A phenylalanine on a helical face of the NifU C-terminal domain-containing protein was the centerpiece of this site, and both chains of an antibody Fv closed around it. All structures and outcomes here were computed, so the effects on binding, however believable, remain predictions.

The target: MREKVIQVLEQVRPFLQRDGGDVEFVDVDENGVVKVKLRGACGSCPGALYTLKNGIERTLKQHVPEVKEVVRVE

The starting antibody: VH: EVQLVESGGGLVQPGGSLRLSCAASGFTISNLYMHWVRQAPGKGLEWVAYINPGRGTTDYADSVKGRFTISADTSKNTAYLQMNSLRAEDTAVYYCSRTDEDLNFIRELAYWGQGTLVTVSS VL: DIQMTQSPSSLSASVGDRVTITCRASQAIKNAVAWYQQKPGKAPKLLIYAAALLQSGVPSRFSGSGSGTDFTLTISSLQPEDFATYYCQSLDKKATFGQGTKVEIK

Here is the predicted structure of the unmutated complex.
């Protein structure tokens, strides 16, 4: 699970970086809760980061069925 | 569900004008990349233009720049392509397409309409 | 602008064959590539995005690979419904398409 999550996140990072943002893998637990650090183009506006989190979560769930949710950490 | 319906195609003479519409339902276009992509008979896909209404950004293929204008009316949830100074080589099926809402940062063309035919002939 | 060059322009294959289609970008674009399938008289359908990520609802016999300038779409075991034309597309800058690859029954 951990390796696949990291692989998927690495595939989406270039698109975030194109707009001045990024995603960093922090951890994943046995329950499929993935922790990430997110930076968006609008300088960490809460609404923009929530939208990015939703897109990353959807991508992870599609490609890593064991993922239950993605949470943003500082 | 998500639906895109193109309209406004038809027969027009060279030098003429035509406005295409893309009526969207099942989602709101206000902060998505909406695209026009065309396909001449028997040929491949050619990207034409995009708009993101919320960002106020547009871009065009060099082949149509200065002649075509993409726009959107968010109150009608509709994107438009104004085509002026039409040429025979603009003859094509014109598709409307959009990105996925949550994957808008990737800009892949996840949803497509069925297309509308524009024929430019003298 | 990014130019996308597909090869081959057409191929003939039998059901069950492994099919490989390539696409080359004129500049390095990391993984900013999508692949589409189009059947006659129909709109294109997204198969692969970000070079290797499978779109929801697309059969697992489709896969994508590549980074930089060289990209590949593979169909591991061709099915009757896979006879179609396939396009690569740059997701970087303008949405430039390759010229297409027609997959025909042998």

H: and L: mark the antibody's heavy and light chains, numbered sequentially rather than by an antibody scheme; target residues have no prefix. That phenylalanine, F15, lay against H:F105, H:I106, L:N31, L:A32, L:A50 and L:L91. Nearby, R58 formed salt bridges with H:D100 and H:D102, and D19 with H:R107. Each round edited the incumbent, the best design so far.

## Round 1

L:Y49→T/L:L54→Q changed a framework tyrosine that grazed T59, Q62 and H63, and a CDR-L2 leucine that grazed H63. Predicted affinity was far lower, with no reliable complex. Such faint contacts hardly explained the loss; these residues may have supported the loop.

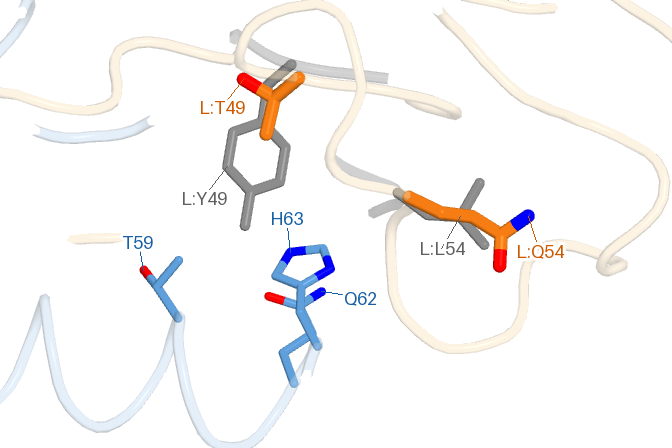
L:Y49→T/L:L54→Q near T59, Q62 and H63, with old side chains gray, new ones orange and target residues blue. Throughout, dashed lines are the polar contacts of just the one model drawn; a bond that most other predictions lack is treated as absent in the text.

## Round 2

In H:P53→A/H:D102→E, the proline had no stable target contact, while the aspartate paired with R58. The variant was superior by the score and became the incumbent. H:E102 kept the salt bridge and also lay against T51 and N54, plausibly thanks to its extra methylene. H:A53 stayed off the target, though its contribution could not be excluded.

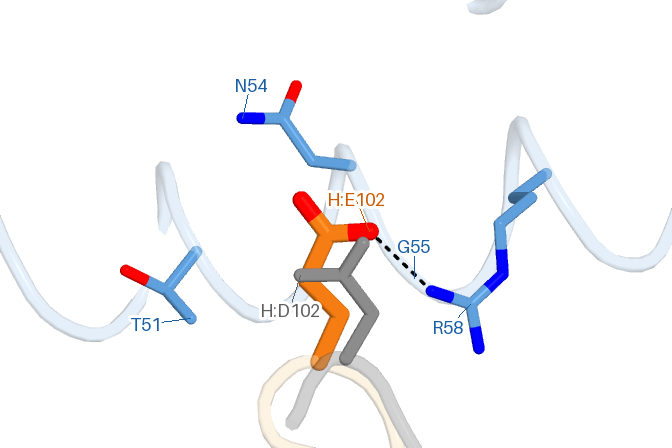
H:D102→E with T51, N54, G55 and R58.

## Round 3

H:E102→D/H:L103→Y shortened that glutamate again and replaced the leucine resting on G55. The result was far inferior by the score, and its docking was uncertain. Aspartate had been tolerated at the start, so suspicion fell on tyrosine, perhaps too bulky where glycine lets the binder approach the helix closely.

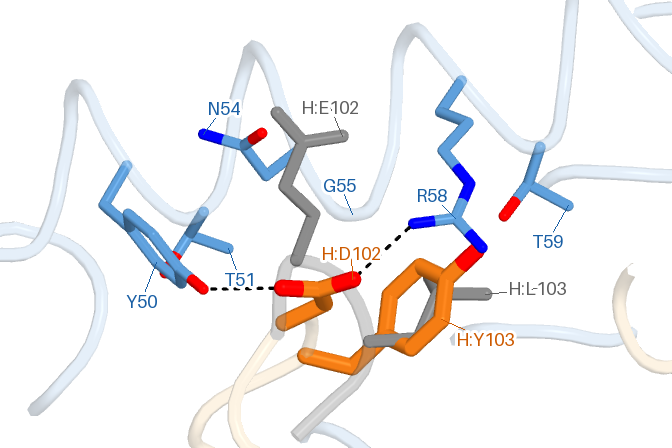
H:E102→D/H:L103→Y beside T51, N54, G55 and R58.

## Round 4

Next came H:F105→L/L:D92→M. The phenylalanine nestled among V12, F15, L16 and L52, its backbone hydrogen-bonded to R18; the aspartate only brushed R18. Predicted affinity fell sharply, and no dependable pose emerged. Leucine may have underfilled the hydrophobic patch, though an acid near R18 was lost too.

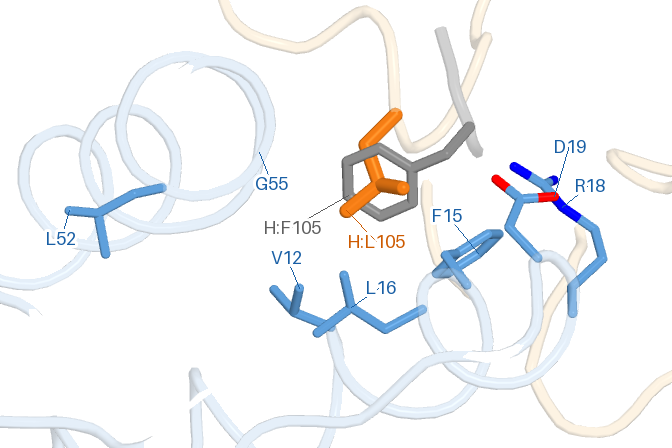
H:F105→L among V12, F15, L16 and L52.

## Round 5

H:D100→L/H:E102→Y/H:L103→F replaced both acidic partners of R58 and the leucine on G55. By the score this was far inferior, without a credible binding mode. The arginine presumably missed its countercharges, and the added rings may have crowded the helix.

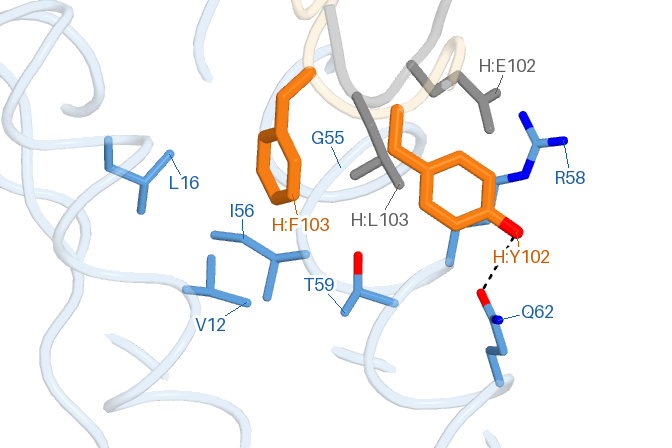
H:E102→Y/H:L103→F near G55, R58 and T59.

## Round 6

H:D100→S/L:L53→I altered one partner of R58 and a leucine lying against Q11 and H63. Predicted affinity was much lower, and the antibody could not be placed reliably. Serine cannot form a salt bridge, and isoleucine branches nearer the backbone; either might have mattered.

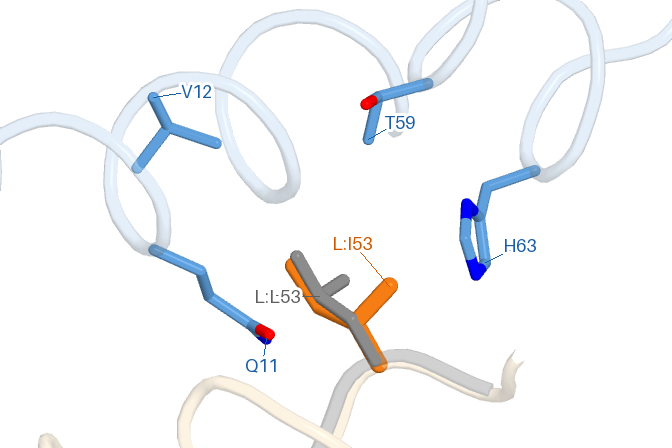
L:L53→I overlaid on the earlier pose, with Q11 and H63.

## Round 7

With H:I106→A/L:S56→T, the edits fell on an isoleucine touching F15 and a serine skimming Q62. The pair proved far inferior by the score, leaving the pose unresolved. Removing hydrophobic surface from beside F15 seemed the likelier cause.

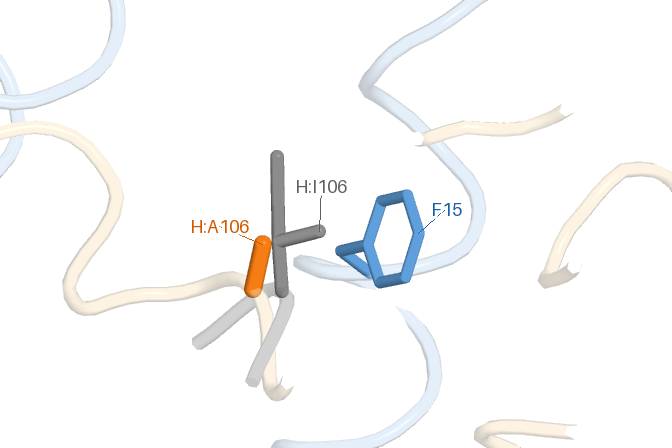
H:I106→A beside F15.

## Round 8

H:Y33→A/H:N104→Q/L:A52→V changed two heavy-chain residues with no lasting target contact and an alanine that just reached Q11. Predicted affinity was higher, and all three edits were carried forward. L:V52 now packed against Q11, while the other two remained out of contact. Valine's extra carbons may have filled a gap at the rim, but that edit was not isolated.

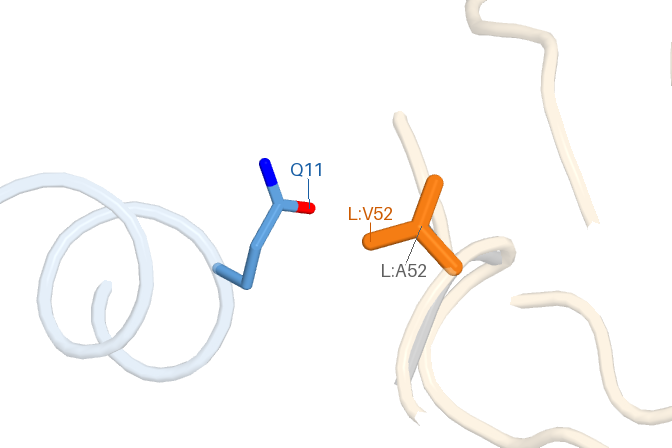
L:A52→V beside Q11.

## Round 9

H:L103→I/L:N31→D involved the leucine on G55 and an asparagine that touched F15 and hydrogen-bonded to Q11's backbone and side chain. The design was far inferior by the score, with no trustworthy pose. Aspartate lacks the amide that can donate to a backbone carbonyl, and isoleucine may have fitted G55 less well.

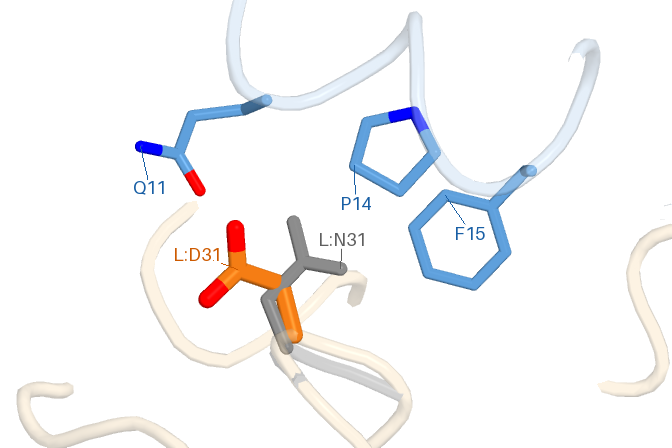
L:N31→D overlaid on the earlier pose, with Q11, P14 and F15.

## Round 10

H:D100→T/H:I106→V revisited an acid paired with R58 and the isoleucine against F15. A large drop in predicted affinity followed, and the docking became uncertain. As in earlier rounds, lost charge at the first position or lost bulk at the second could have been responsible.

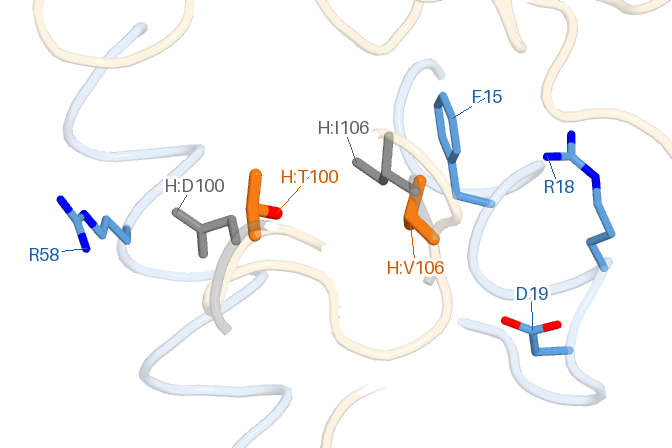
H:I106→V/H:D100→T with F15, R18, D19 and R58.

## Round 11

L:A50→F/L:S56→N replaced an alanine against F15 and the serine skimming Q62. This was far inferior by the score, although a pose was obtained. L:F50 reached F15, T59 and H63, while L:N56 made no steady contact. Elsewhere, H:L103 gained R58, H:F105 gained G55, and L:Y49 hydrogen-bonded to Q62. However, H:I106 and L:N31 lost their packing on F15, and L:V52 left Q11. The ring probably wedged the interface out of its snug arrangement.

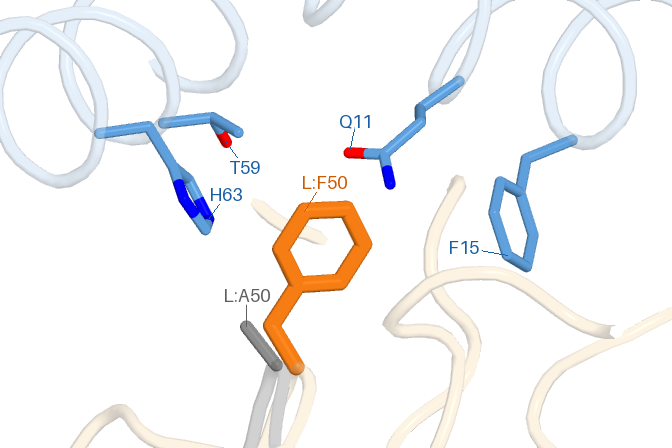
L:A50→F with Q11, F15, T59 and H63, the old binder overlaid on the new pose.

## Round 12

H:E102→T/L:L53→Y/L:L91→W changed the glutamate spanning T51, N54, G55 and R58, the leucine on Q11 and H63, and a leucine that touched F15 and bonded to R18 through its backbone. Predicted affinity was far lower, with no convincing complex. A missing salt bridge or crowding beside F15 could each account for that.

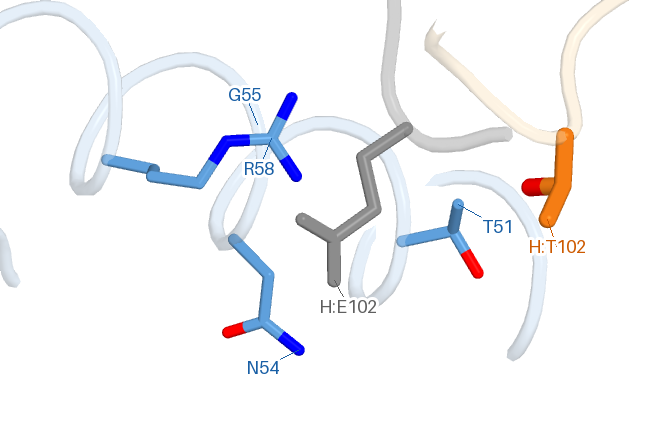
H:E102→T overlaid on the earlier pose, with T51, N54, G55 and R58.

## Round 13

L:L53→Q/L:L54→F/L:Q55→D rewrote a stretch of CDR-L2. The first leucine lay on Q11 and H63, the second now made backbone hydrogen bonds to Q62 and H63, and the glutamine grazed Q62. The score marked it as far inferior, and no pose was secure. So much change may have displaced the loop's backbone.

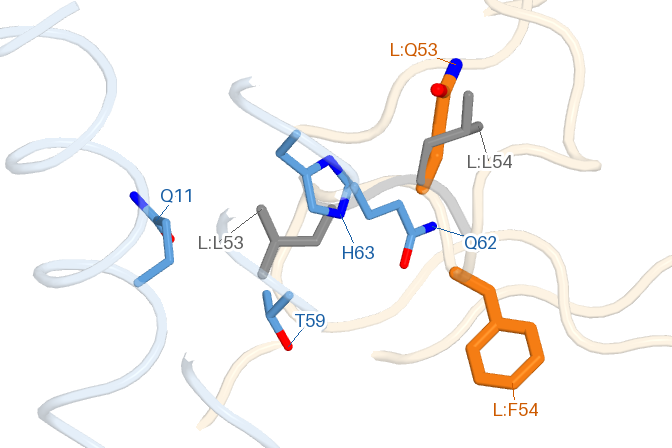
L:L53→Q/L:L54→F overlaid on the earlier pose, with Q11, T59, Q62 and H63.

## Round 14

H:F105→I/L:A32→S/L:L53→T edited the ring in the hydrophobic patch, an alanine against F15, and the leucine on Q11 and H63. Predicted affinity dropped steeply, without a reliable pose. Isoleucine, like leucine before it, may have been a poor stand-in for the ring, though both added hydroxyls were also suspects.

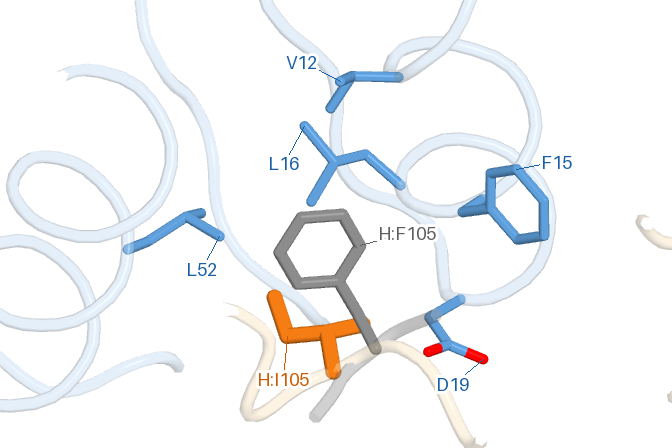
H:F105→I overlaid on the earlier pose, with V12, F15, L16, D19 and L52.

## Round 15

H:E108→M/L:K94→R changed two residues in the third CDR loops, neither in steady contact with the target. The variant was superior by the score and took over as incumbent. The new side chains also stayed clear, but H:R107 now packed against R18. An indirect adjustment of the loop was possible; the contacts did not settle the cause.

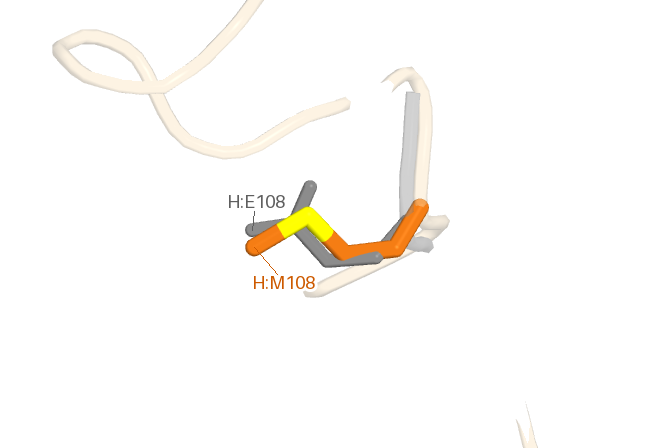
H:E108→M, with no target residue close enough to draw.

## Round 16

L:L53→S/L:L91→Y returned to the leucine on Q11 and H63 and the one against F15. Predicted affinity came out much lower, and the binding mode was undetermined. Serine offered little packing surface, while tyrosine, like tryptophan earlier, may have crowded F15.

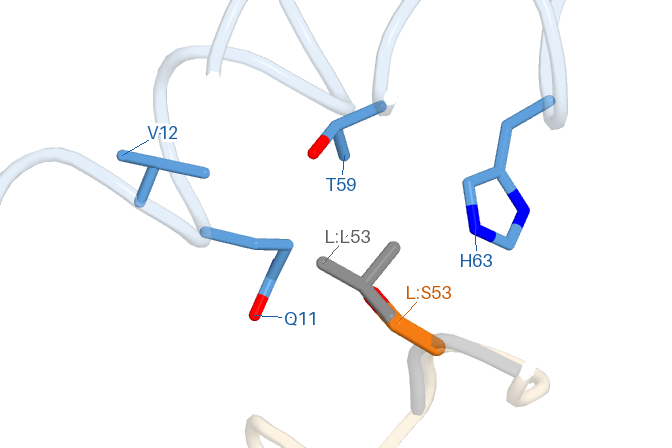
L:L53→S overlaid on the earlier pose, with Q11, V12, T59 and H63.

## Round 17

L:Y49→W/L:L53→Y replaced the tyrosine brushing T59 and H63 and, again, the leucine on Q11 and H63. The result was inferior by the score. L:W49 packed on T59, L:Y53 touched V8, Q11 and H63 and hydrogen-bonded to Q11, and L:K30 picked up P14. Meanwhile, H:E102 left G55, L:V52 left Q11, and L:L54 lost its backbone bond to H63. The larger rings apparently gained contacts at the expense of the existing fit.

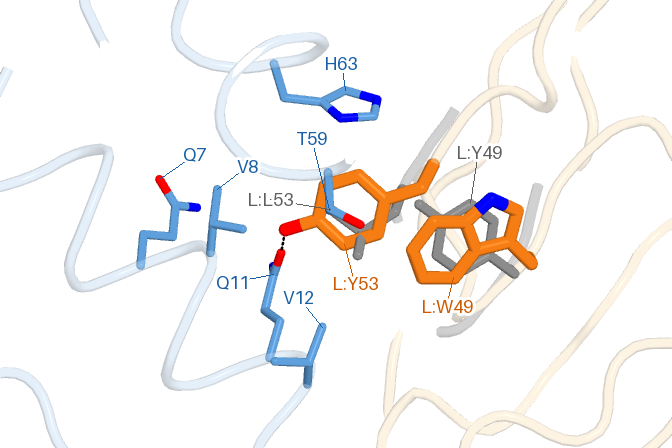
L:L53→Y/L:Y49→W near V8, Q11, T59 and H63.

## What the predictions favored

The best design came from round 15 and carried H:Y33→A/H:P53→A/H:D102→E/H:N104→Q/H:E108→M/L:A52→V/L:K94→R. It was far superior to the start by the score, with a confidently modelled interface.

Its sequence: VH: EVQLVESGGGLVQPGGSLRLSCAASGFTISNLAMHWVRQAPGKGLEWVAYINAGRGTTDYADSVKGRFTISADTSKNTAYLQMNSLRAEDTAVYYCSRTDEELQFIRMLAYWGQGTLVTVSS VL: DIQMTQSPSSLSASVGDRVTITCRASQAIKNAVAWYQQKPGKAPKLLIYAAVLLQSGVPSRFSGSGSGTDFTLTISSLQPEDFATYYCQSLDKRATFGQGTKVEIK

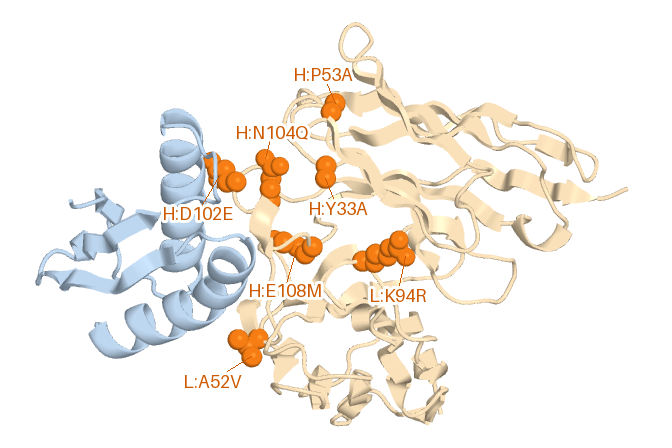
The final complex, with the target pale blue, the binder pale orange and changed side chains as orange spheres.

Because edits always came in groups, these preferences were inferences. The predictions favored a close enclosure of F15: aromatic H:F105, which also covered V12, L16 and L52, aliphatic H:I106 and L:L91, and small L:A32 and L:A50. They favored acids facing R58, with aspartate at H:100 and glutamate at H:102, along with H:R107 opposite D19 and leucine at H:103 over G55. Around Q11, Q62 and H63, the preferred arrangement combined the amide of L:N31, the modest hydrophobic bulk of L:V52 and L:L53, and the backbone bonds of L:L54.

The changes to avoid were neutralizing R58's partners, shrinking H:F105 or H:I106, and adding rings at L:50, L:91 or H:103. Predicted gains came with slight extensions at the rim and edits outside the contact surface, while the residues packed around F15 stayed as they were.